# Side-chain changes in a nanobody against a Methanothrix DsrH like protein

The surface covered by the starting nanobody (VHH) lay mainly near the C-terminus of its target, a DsrH like protein from unclassified Methanothrix. There a helix, a short loop and a strand presented hydrophobic side chains alongside exposed backbone. All complexes described here were models, and all binding outcomes were predicted from them rather than measured.

Target sequence, possibly a single domain of the protein: MEQDRQLHSDAKGPRVDVFLLTKPPFSERARFCMRLISLSENAVLYLAGDGVYMLLEEALEDLPLNRIVACQEDLEARGVQAKDKTVVLVDFYERLVDDAMNEENKLYAF

Starting binder sequence: QVQLVESGGRLVQTGGSLRLSCAASGDLSNLFVVGWFRQAPGKEREFVAAILWDGGKTYYADSVAGRFTISRDNAKNTVALQMNSLKPEDTAIYYCAAKNAGGGPDSAPYWGQGTQVTVSS

Computed backbone of the complex, before any changes:
């Protein structure tokens, strides 16, 4: 049973780098985003807007990503189907903001 | 560096309305998002609402959607939270929060000191 207001953290997960990509594959922004991901130890990729088209790219599978999260609304609007390993969220931006506001995380937006 | 100062918290009755304000100052050139979080006694801090600094897109927790509105006054670098149809479960300390993008030394979130909102039955 948790005690009141006592911060009881069994283990804080390792810091993650949060990447938001809204630009399409092969754009200057997407290429830069992918390059920074390849240099990250713990990366989570959030895909929204035209960034969801990255799910069609084979190169995405080669990146050292802990997790891929995609905006359900943007997938549906573009007819893109997420693969089994992609987390699809209705509350995409709420989750993004929660991750970004974690004091240990860094945010990169493209 | 970014500084955030909240104001506007007070006691209101159930069904009432209240407007919170967050003034942002300092170096805002890399600011990505400003938002509101709240923490009730004995509970974890929870997301309430956010606005992207560029473009103004807004996001709300399910528990406040339709009742709360976040907005930005570009001329004054302030972010407001208009809270309508208040319920006792909205009672909490409300924190303004902000995050830069880019991953540099300013990558940690910025937090205000909080403003107390109390909704009586």
């Amino acid at each position: 049973m948790e005690q009141d207001r006592q911060l009881h953290s069994d283990a804080k997960g390792p810091r993650v780098d949060v990447f938001l990509l809204t630009k399409p594959p092969f754009s200057e922004r997407a290429r830069f985003c992918m390059r920074l991901i390849s240099l990250s130890e713990n990366a989570v990729l959030y895909l929204a807007g035209d960034g969801v088209y990255m799910l069609l790219e084979e190169a995405l599978e080669d990146l050292p990503l802990n997790r891929i999260v995609a905006c359900q609304e943007d997938l549906e609007a573009r007819g893109v189907q997420a693969k089994d390993k992609t987390v699809v969220l209705v509350d995409f931006y709420e989750r993004l903001v929660d991750d970004a506001m974690n004091e240990e995380n860094k945010l990169y937006a493209f | 560096q970014v500084q955030l100062v909240e104001s506007g918290g007070r006691l209101v009755q159930t069904g009432g309305s209240l407007r919170l304000s967050c003034a942002a100052s300092g170096d805002l050139s890399n600011l990505f998002v400003v938002g509101w979080f709240r923490q009730a006694p004995g509970k974890e801090r929870e997301f309430v609402a956010a606005i992207l600094w560029d473009g103004g897109k807004t996001y709300y927790a399910d528990s406040v959607a339709g009742r709360f509105t976040i907005s930005r006054d570009n001329a004054k670098n302030t972010v407001a939270l208009q809270m309508n149809s208040l319920k006792p479960e909205d009672t909490a300390i409300y924190y303004c929060a902000a995050k830069n993008a880019g991953g540099g030394p300013d990558s940690a979130p910025y937090w205000g000191q909080g403003t107390q909102v109390t909704v009586s039955s």

Residues are numbered sequentially along each chain, without an antibody numbering scheme. Each round altered the binder and was compared with the parent sequence, meaning the best design up to that point.

## Round 1: p.Gly103Phe

Binder Gly103, in CDR3, only grazed target Lys106, Leu107 and Tyr108. Introduced into the binder, p.Gly103Phe left predicted affinity about the same, and the parent sequence was kept. The new ring rested against target Leu36 and Tyr108, while binder Ala101 gained contact with target Leu107. There was evidently room for a large side chain, but the added packing brought no clear benefit.

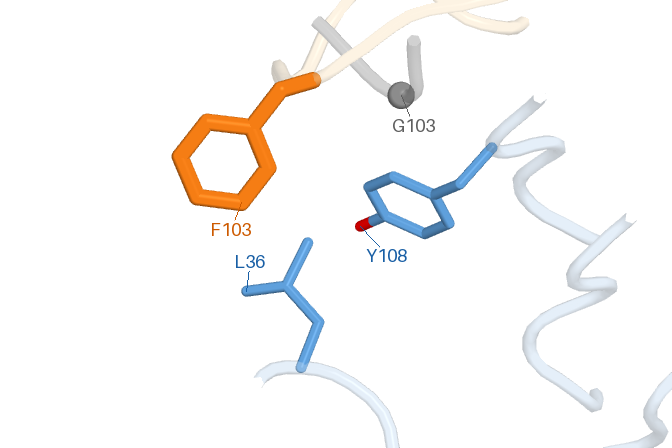
Close-up of p.Gly103Phe with target Leu36 and Tyr108, the old binder laid onto the new pose; in close-ups the old side chain is gray, the new one orange and target residues blue. In every panel, a dashed line is a polar contact in that particular model; the text follows the consensus of the predictions, so the two can differ.

## Round 2: p.Phe32Leu

Binder Phe32, in CDR1, lay against target Leu20, Leu107 and Ala109, all strand residues. With p.Phe32Leu, predicted affinity decreased relative to the parent sequence, which was retained. The variant could not be placed reliably on the target. Leucine is hydrophobic but smaller than phenylalanine and not flat, so it may have filled this patch less well.

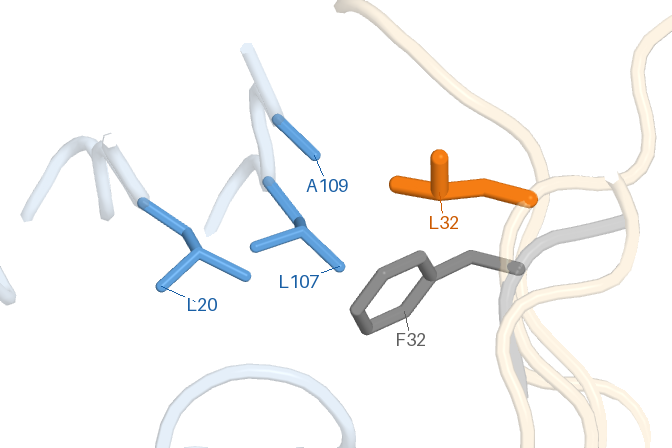
Close-up of p.Phe32Leu with target Leu20, Leu107 and Ala109.

## Round 3: p.Gly55Asp

Binder Gly55, in CDR2, had no persistent contact with the target. The p.Gly55Asp variant was predicted to bind about as well as the parent sequence and was not adopted. The aspartate likewise found no partner, which probably explained the tolerance for its charge. Elsewhere, binder Lys99 lost its packing against target Met101.

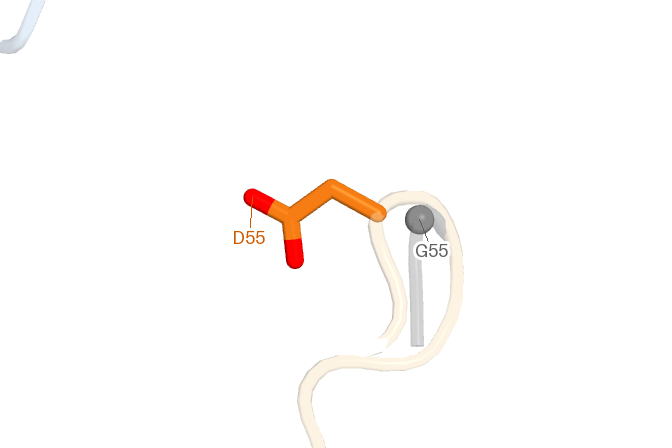
Close-up of p.Gly55Asp, with no target residue near enough to be drawn.

## Round 4: p.Lys99Tyr and p.Gly102Ile

Both changes fell in CDR3. Binder Lys99 hydrogen-bonded to the backbone of target Ala100 and Asn105 and lay against Ala100, Met101 and Leu107. Binder Gly102 paired with target Leu107, backbone to backbone. The predicted outcome was a decline in binding, and the pair was discarded.

The binding geometry became uncertain. Tyrosine lacks the flexible, charged tip with which lysine reaches backbone carbonyls, and isoleucine may have crowded the backbone pairing. Either could have been responsible.

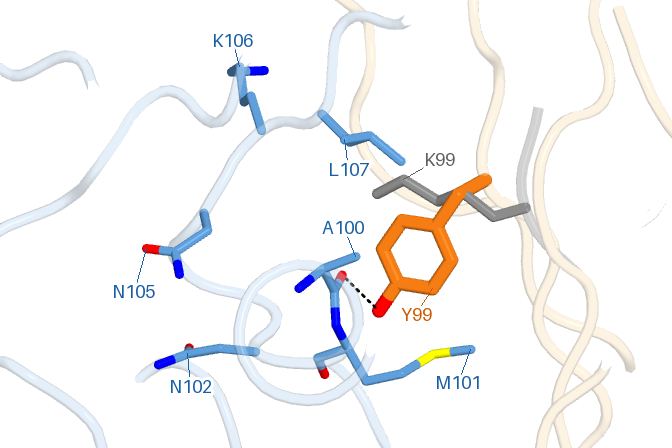
Close-up of p.Lys99Tyr with target Ala100, Met101, Asn102, Asn105, Lys106 and Leu107.

## Round 5: p.Lys99Trp and p.Ser107Asp

This round replaced binder Lys99, with its hydrogen bonds to the target backbone, together with CDR3 Ser107, which touched target Lys106. Computed binding registered a decrease, so the parent sequence stood. No dependable pose emerged. An aspartate near a lysine might have seemed complementary, but any benefit was not apparent alongside an aromatic residue at binder position 99. The separate effects remained unknown.

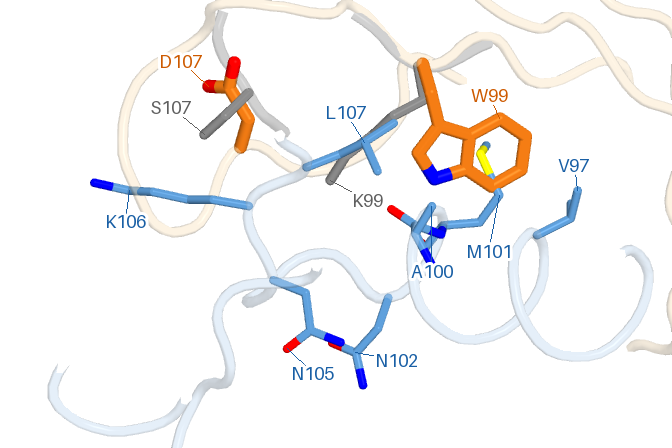
Close-up of p.Lys99Trp and p.Ser107Asp laid onto the earlier design's pose, with target Val97, Ala100, Met101, Asn102, Asn105, Lys106 and Leu107.

## Round 6: p.Asn100Trp

Binder Asn100, in CDR3, made only glancing contact with target Leu107. On introduction of p.Asn100Trp, predicted affinity was essentially conserved, and the change was not kept. Tryptophan engaged target Leu107 no more than asparagine had, although neighbouring binder Ala101 now packed there. The extra bulk apparently found little target surface to cover.

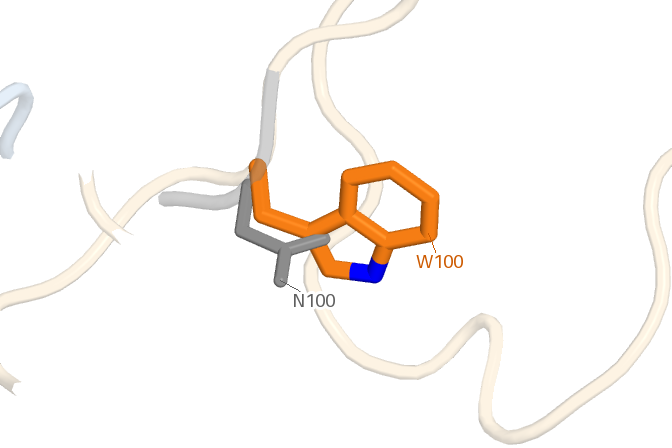
Close-up of p.Asn100Trp, with no target residue near enough to be drawn.

## Round 7: p.Phe32Trp and p.Pro109Asn

Binder Phe32 covered target Leu20, Leu107 and Ala109, while CDR3 Pro109 rested on target Met101 and Glu103. For the double variant, modelled affinity fell below that of the parent sequence, which remained in place. Its position on the target was unresolved. Tryptophan may have been too large for the strand patch, or asparagine too polar for the methionine.

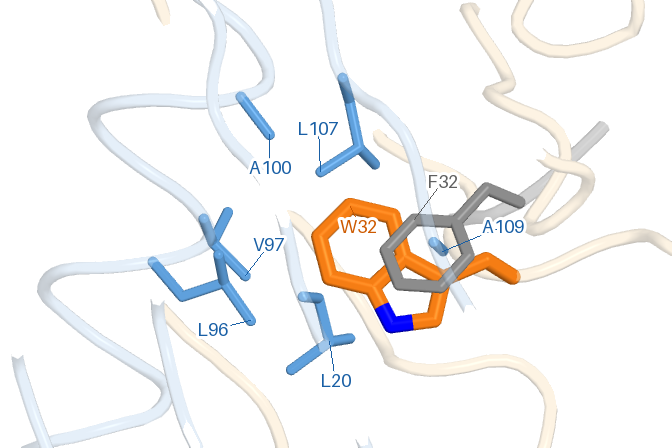
Close-up of p.Phe32Trp with target Leu20, Leu96, Val97, Ala100, Leu107 and Ala109.

## Round 8: p.Lys99Trp, p.Gly103Phe and p.Pro109His

In the parent sequence, binder Lys99 bonded to the target backbone, Gly103 skimmed the target strand, and Pro109 met target Met101 and Glu103. The triple variant was expected to bind less avidly and was set aside. It yielded no trustworthy pose. Because p.Gly103Phe alone had been neutral, suspicion fell on the other changes. Every variant lacking binder Lys99 had fared worse, though none had replaced it alone.

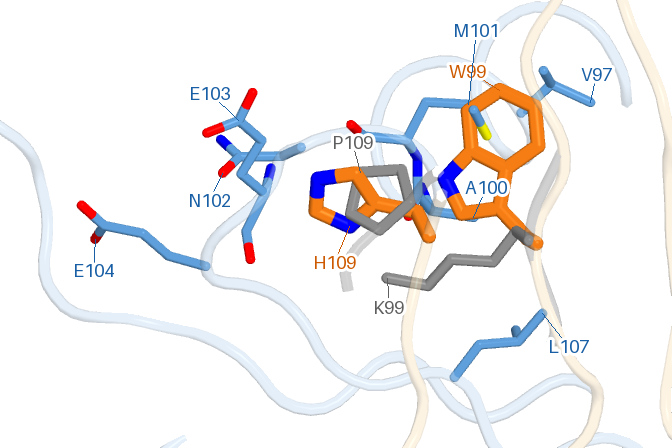
Close-up of p.Lys99Trp and p.Pro109His laid onto the earlier design's pose, with target Val97, Ala100, Met101, Asn102, Glu103, Glu104 and Leu107.

## Round 9: p.Phe32Tyr

This change added a hydroxyl to the binder ring that contacted target Leu20, Leu107 and Ala109. The result was a decline in predicted binding, and phenylalanine was retained. The complex could not be modelled with confidence. Taken with the leucine and tryptophan variants, this suggested a snug, nonpolar site that accommodated neither a different shape nor a polar tip.

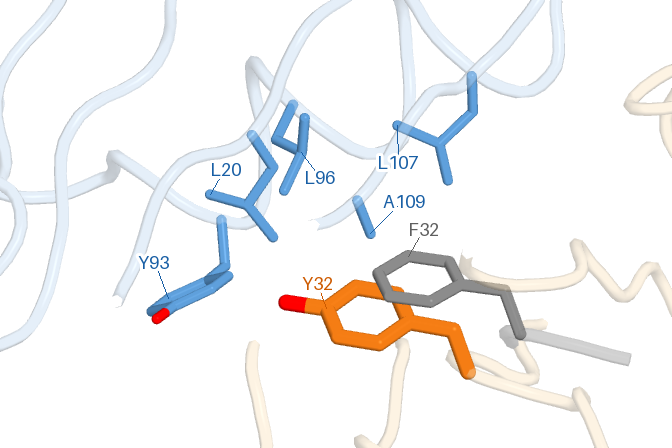
Close-up of p.Phe32Tyr with target Leu20, Tyr93, Leu96, Leu107 and Ala109.

## Round 10: p.Val33Ile, p.Gly103Pro and p.Pro109Phe

Binder Val33, in CDR1, scarcely reached target Val97. Binder Gly103 brushed target Lys106 through Tyr108, and binder Pro109 sat against target Met101 and Glu103. Computed binding showed an increase, and this variant became the parent sequence.

The binder shifted on the target. Its Ile33 now packed against target Val97 and Met101, its Pro103 against target Phe32 and Phe110, and its Phe109 against target Met101 and Glu103. Binder Tyr59 gained target Glu94 and Val97, and binder Lys99 added a hydrogen bond to the backbone of target Asn102. Binder Phe47 lost target Glu94, while binder Lys99 and Trp111 lost their packing on target Met101. Fuller hydrophobic coverage and a stiffer CDR3 were plausible explanations, but no single change could be credited.

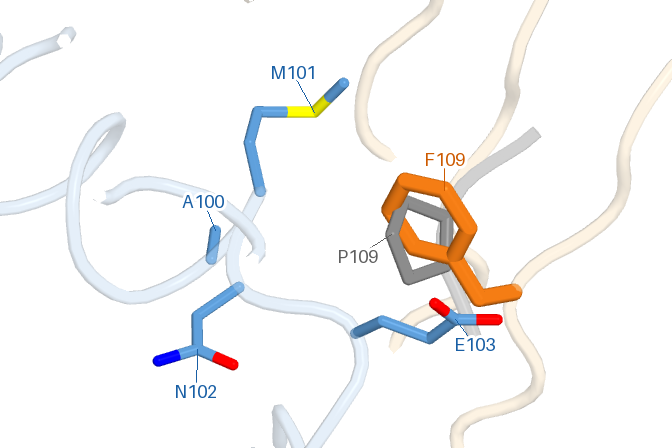
Close-up of p.Pro109Phe with target Ala100, Met101, Asn102 and Glu103.

## Round 11: p.Pro105Ser

Binder Pro105, in CDR3, had no lasting contact with the target. Introducing p.Pro105Ser improved predicted affinity, and the change was carried forward. Serine made no steady contact either, so the contacts did not explain the gain. Releasing the proline's backbone constraint may have helped the loop settle.

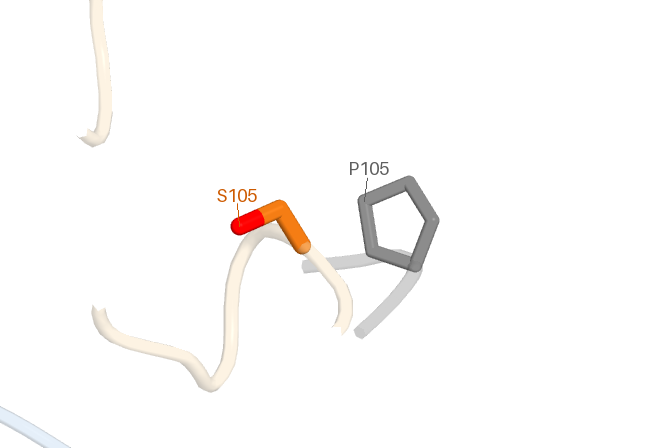
Close-up of p.Pro105Ser, the old binder laid onto the new pose, with no target residue near enough to be drawn.

## Round 12: p.Leu52Ile, p.Ser107Asp and p.Phe109Val

Binder Leu52, in CDR2, did not consistently touch the target. Binder Ser107 by now lay against target Lys106 and Leu107 and hydrogen-bonded to the Leu107 backbone, while binder Phe109 covered target Met101 and Glu103. Predicted affinity of the variant decreased sharply relative to the parent sequence, and none of the changes was kept.

Binder Ile52 remained out of contact. Binder Asp107 still touched target Lys106, without a salt bridge, but lost both the packing and the hydrogen bond with target Leu107. Binder Val109 reached the same partners with a smaller side chain. Binder Pro103 gained target Tyr108, but binder Gly102 lost a backbone hydrogen bond that it had by then formed with target Ala109. Weaker strand pairing and thinner packing could both have contributed.

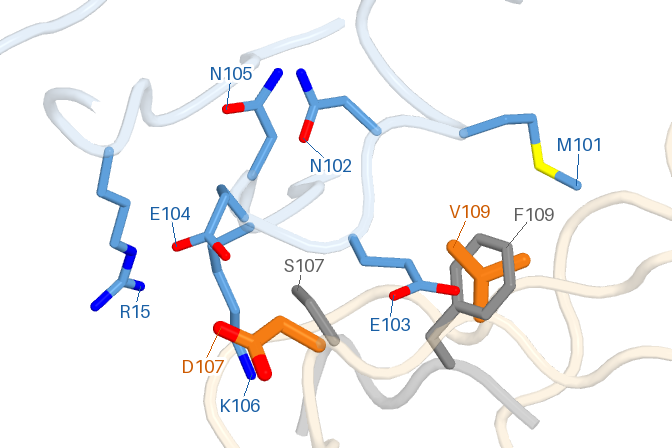
Close-up of p.Ser107Asp and p.Phe109Val with target Arg15, Met101, Asn102, Glu103, Glu104, Asn105 and Lys106.

## Round 13: p.Asn100Ile

Binder Asn100 was still only marginally in contact with target Leu107. The p.Asn100Ile variant was predicted to bind far more avidly than the parent sequence and replaced it.

Isoleucine itself hardly touched the target. Elsewhere, the backbone of binder Ser107 gained a hydrogen bond to target Lys106, and binder Lys57 lost contact with target Tyr93. These differences did not readily account for so large a gain. Tryptophan had been neutral here in an earlier parent sequence, so hydrophobicity alone seemed insufficient. The β-branched isoleucine may instead have favored a CDR3 conformation suited to the target strand.

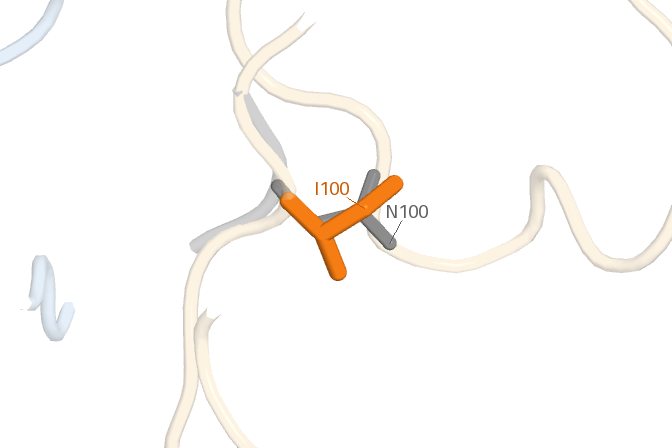
Close-up of p.Asn100Ile, with no target residue near enough to be drawn.

## Round 14: p.Gly35Leu and p.Gly102Ile

Binder Gly35, in CDR1, lightly touched target Met101, and binder Gly102 formed backbone hydrogen bonds with target Leu107 and Ala109. The predicted outcome was a steep decline in binding, and both glycines were retained. No reliable pose was obtained. Either larger side chain could have obstructed close approach. As in round 4, isoleucine at binder position 102 accompanied a loss, but it was again not isolated.

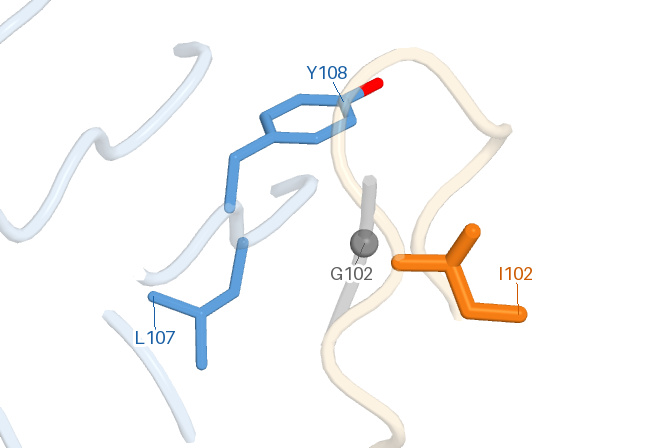
Close-up of p.Gly102Ile laid onto the earlier design's pose, with target Leu107 and Tyr108.

## Round 15: p.Gly55Asp and p.Gly104Glu

Neither binder Gly55 in CDR2 nor Gly104 in CDR3 held a steady contact with the target. Computed binding recorded an increase, and both changes entered the parent sequence.

Binder Glu104 formed a salt bridge with Arg29, on a target helix, whereas binder Asp55 remained unengaged. Binder Phe32 also gained target Ala100, and binder Pro103 gained target Leu36. Since p.Gly55Asp alone had been neutral in round 3, the new charge pair was the likelier cause, although p.Gly104Glu was not tested separately.

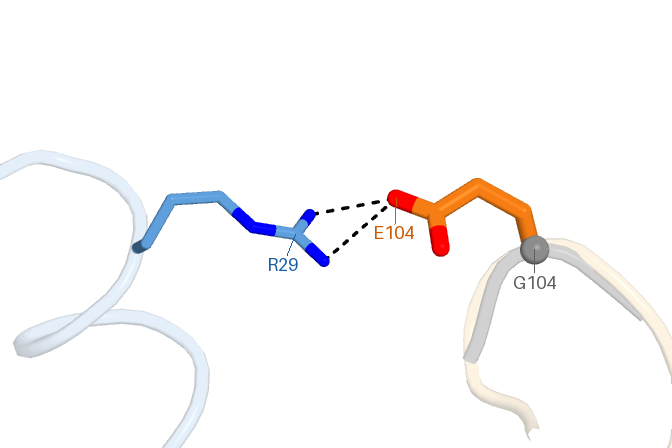
Close-up of p.Gly104Glu with target Arg29.

## Round 16: p.Phe109Ala

Binder Phe109 lay across target Met101 and Glu103. Introduced into the binder, p.Phe109Ala severely compromised predicted affinity and was not retained.

Alanine kept contact with target Met101 but lost Glu103, and the pose moved. Binder Phe32 traded target Ala100 for Ala109, binder Ile33 lost target Met101, and binder Tyr59 lost target Glu94. Framework Phe37 and Phe47 picked up target Val97 and Glu94, respectively, evidently without compensating. The large ring probably helped hold the binder's orientation, consistent with the poorer results of variants carrying asparagine, histidine or valine there.

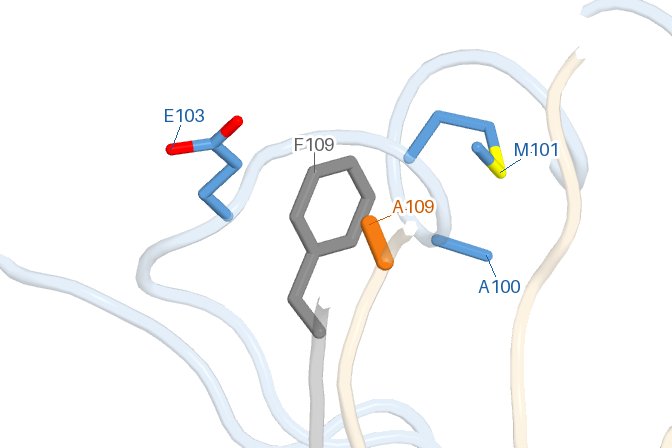
Close-up of p.Phe109Ala with target Ala100, Met101 and Glu103.

## Final design

The best design came from round 15 and carried p.Val33Ile, p.Gly55Asp, p.Asn100Ile, p.Gly103Pro, p.Gly104Glu, p.Pro105Ser and p.Pro109Phe. It was predicted to bind far better than the starting nanobody, and its interface was modelled with confidence.

Final binder sequence: QVQLVESGGRLVQTGGSLRLSCAASGDLSNLFIVGWFRQAPGKEREFVAAILWDDGKTYYADSVAGRFTISRDNAKNTVALQMNSLKPEDTAIYYCAAKIAGPESDSAFYWGQGTQVTVSS

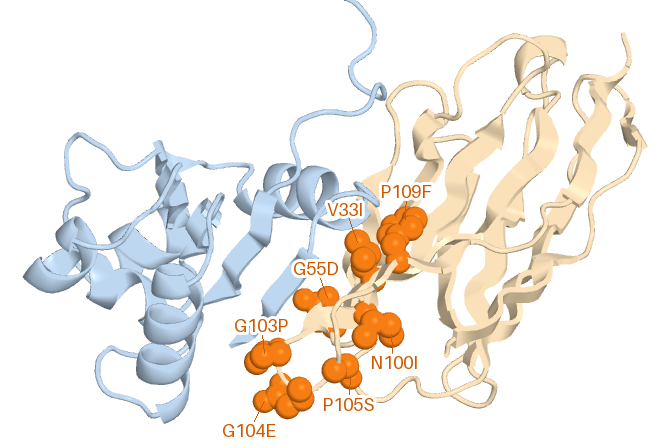
The whole final complex, with the target pale blue, the binder pale orange and side chains that differ from the start as orange spheres.

## What the predictions favored for this target

The predictions favored close hydrophobic packing on the target's C-terminal helix and strand. Phenylalanine was preferred at binder position 32, against target Leu20, Ala100 and Leu107, and at position 109, over target Met101 and Glu103. Binder Ile33 and Tyr59 covered the helix around target Val97, and binder Pro103 met target Phe32, Leu36, Tyr108 and Phe110, though these were not assessed individually.

The favored polar contacts largely involved the target's backbone. Binder Lys99 bonded to the helix end and adjoining loop, while Gly102 and Ser107 bonded along the strand. An acidic residue at binder position 104 complemented target Arg29. With little direct contact, isoleucine at position 100 and serine at 105 also improved predicted binding, possibly by shaping CDR3.

The predictions argued against leucine or tyrosine at binder position 32 and against shrinking Phe109. On weaker evidence from combined changes, they also disfavored tryptophan at position 32, aromatic replacements for Lys99, bulk at Gly35 or Gly102, and aspartate at position 107.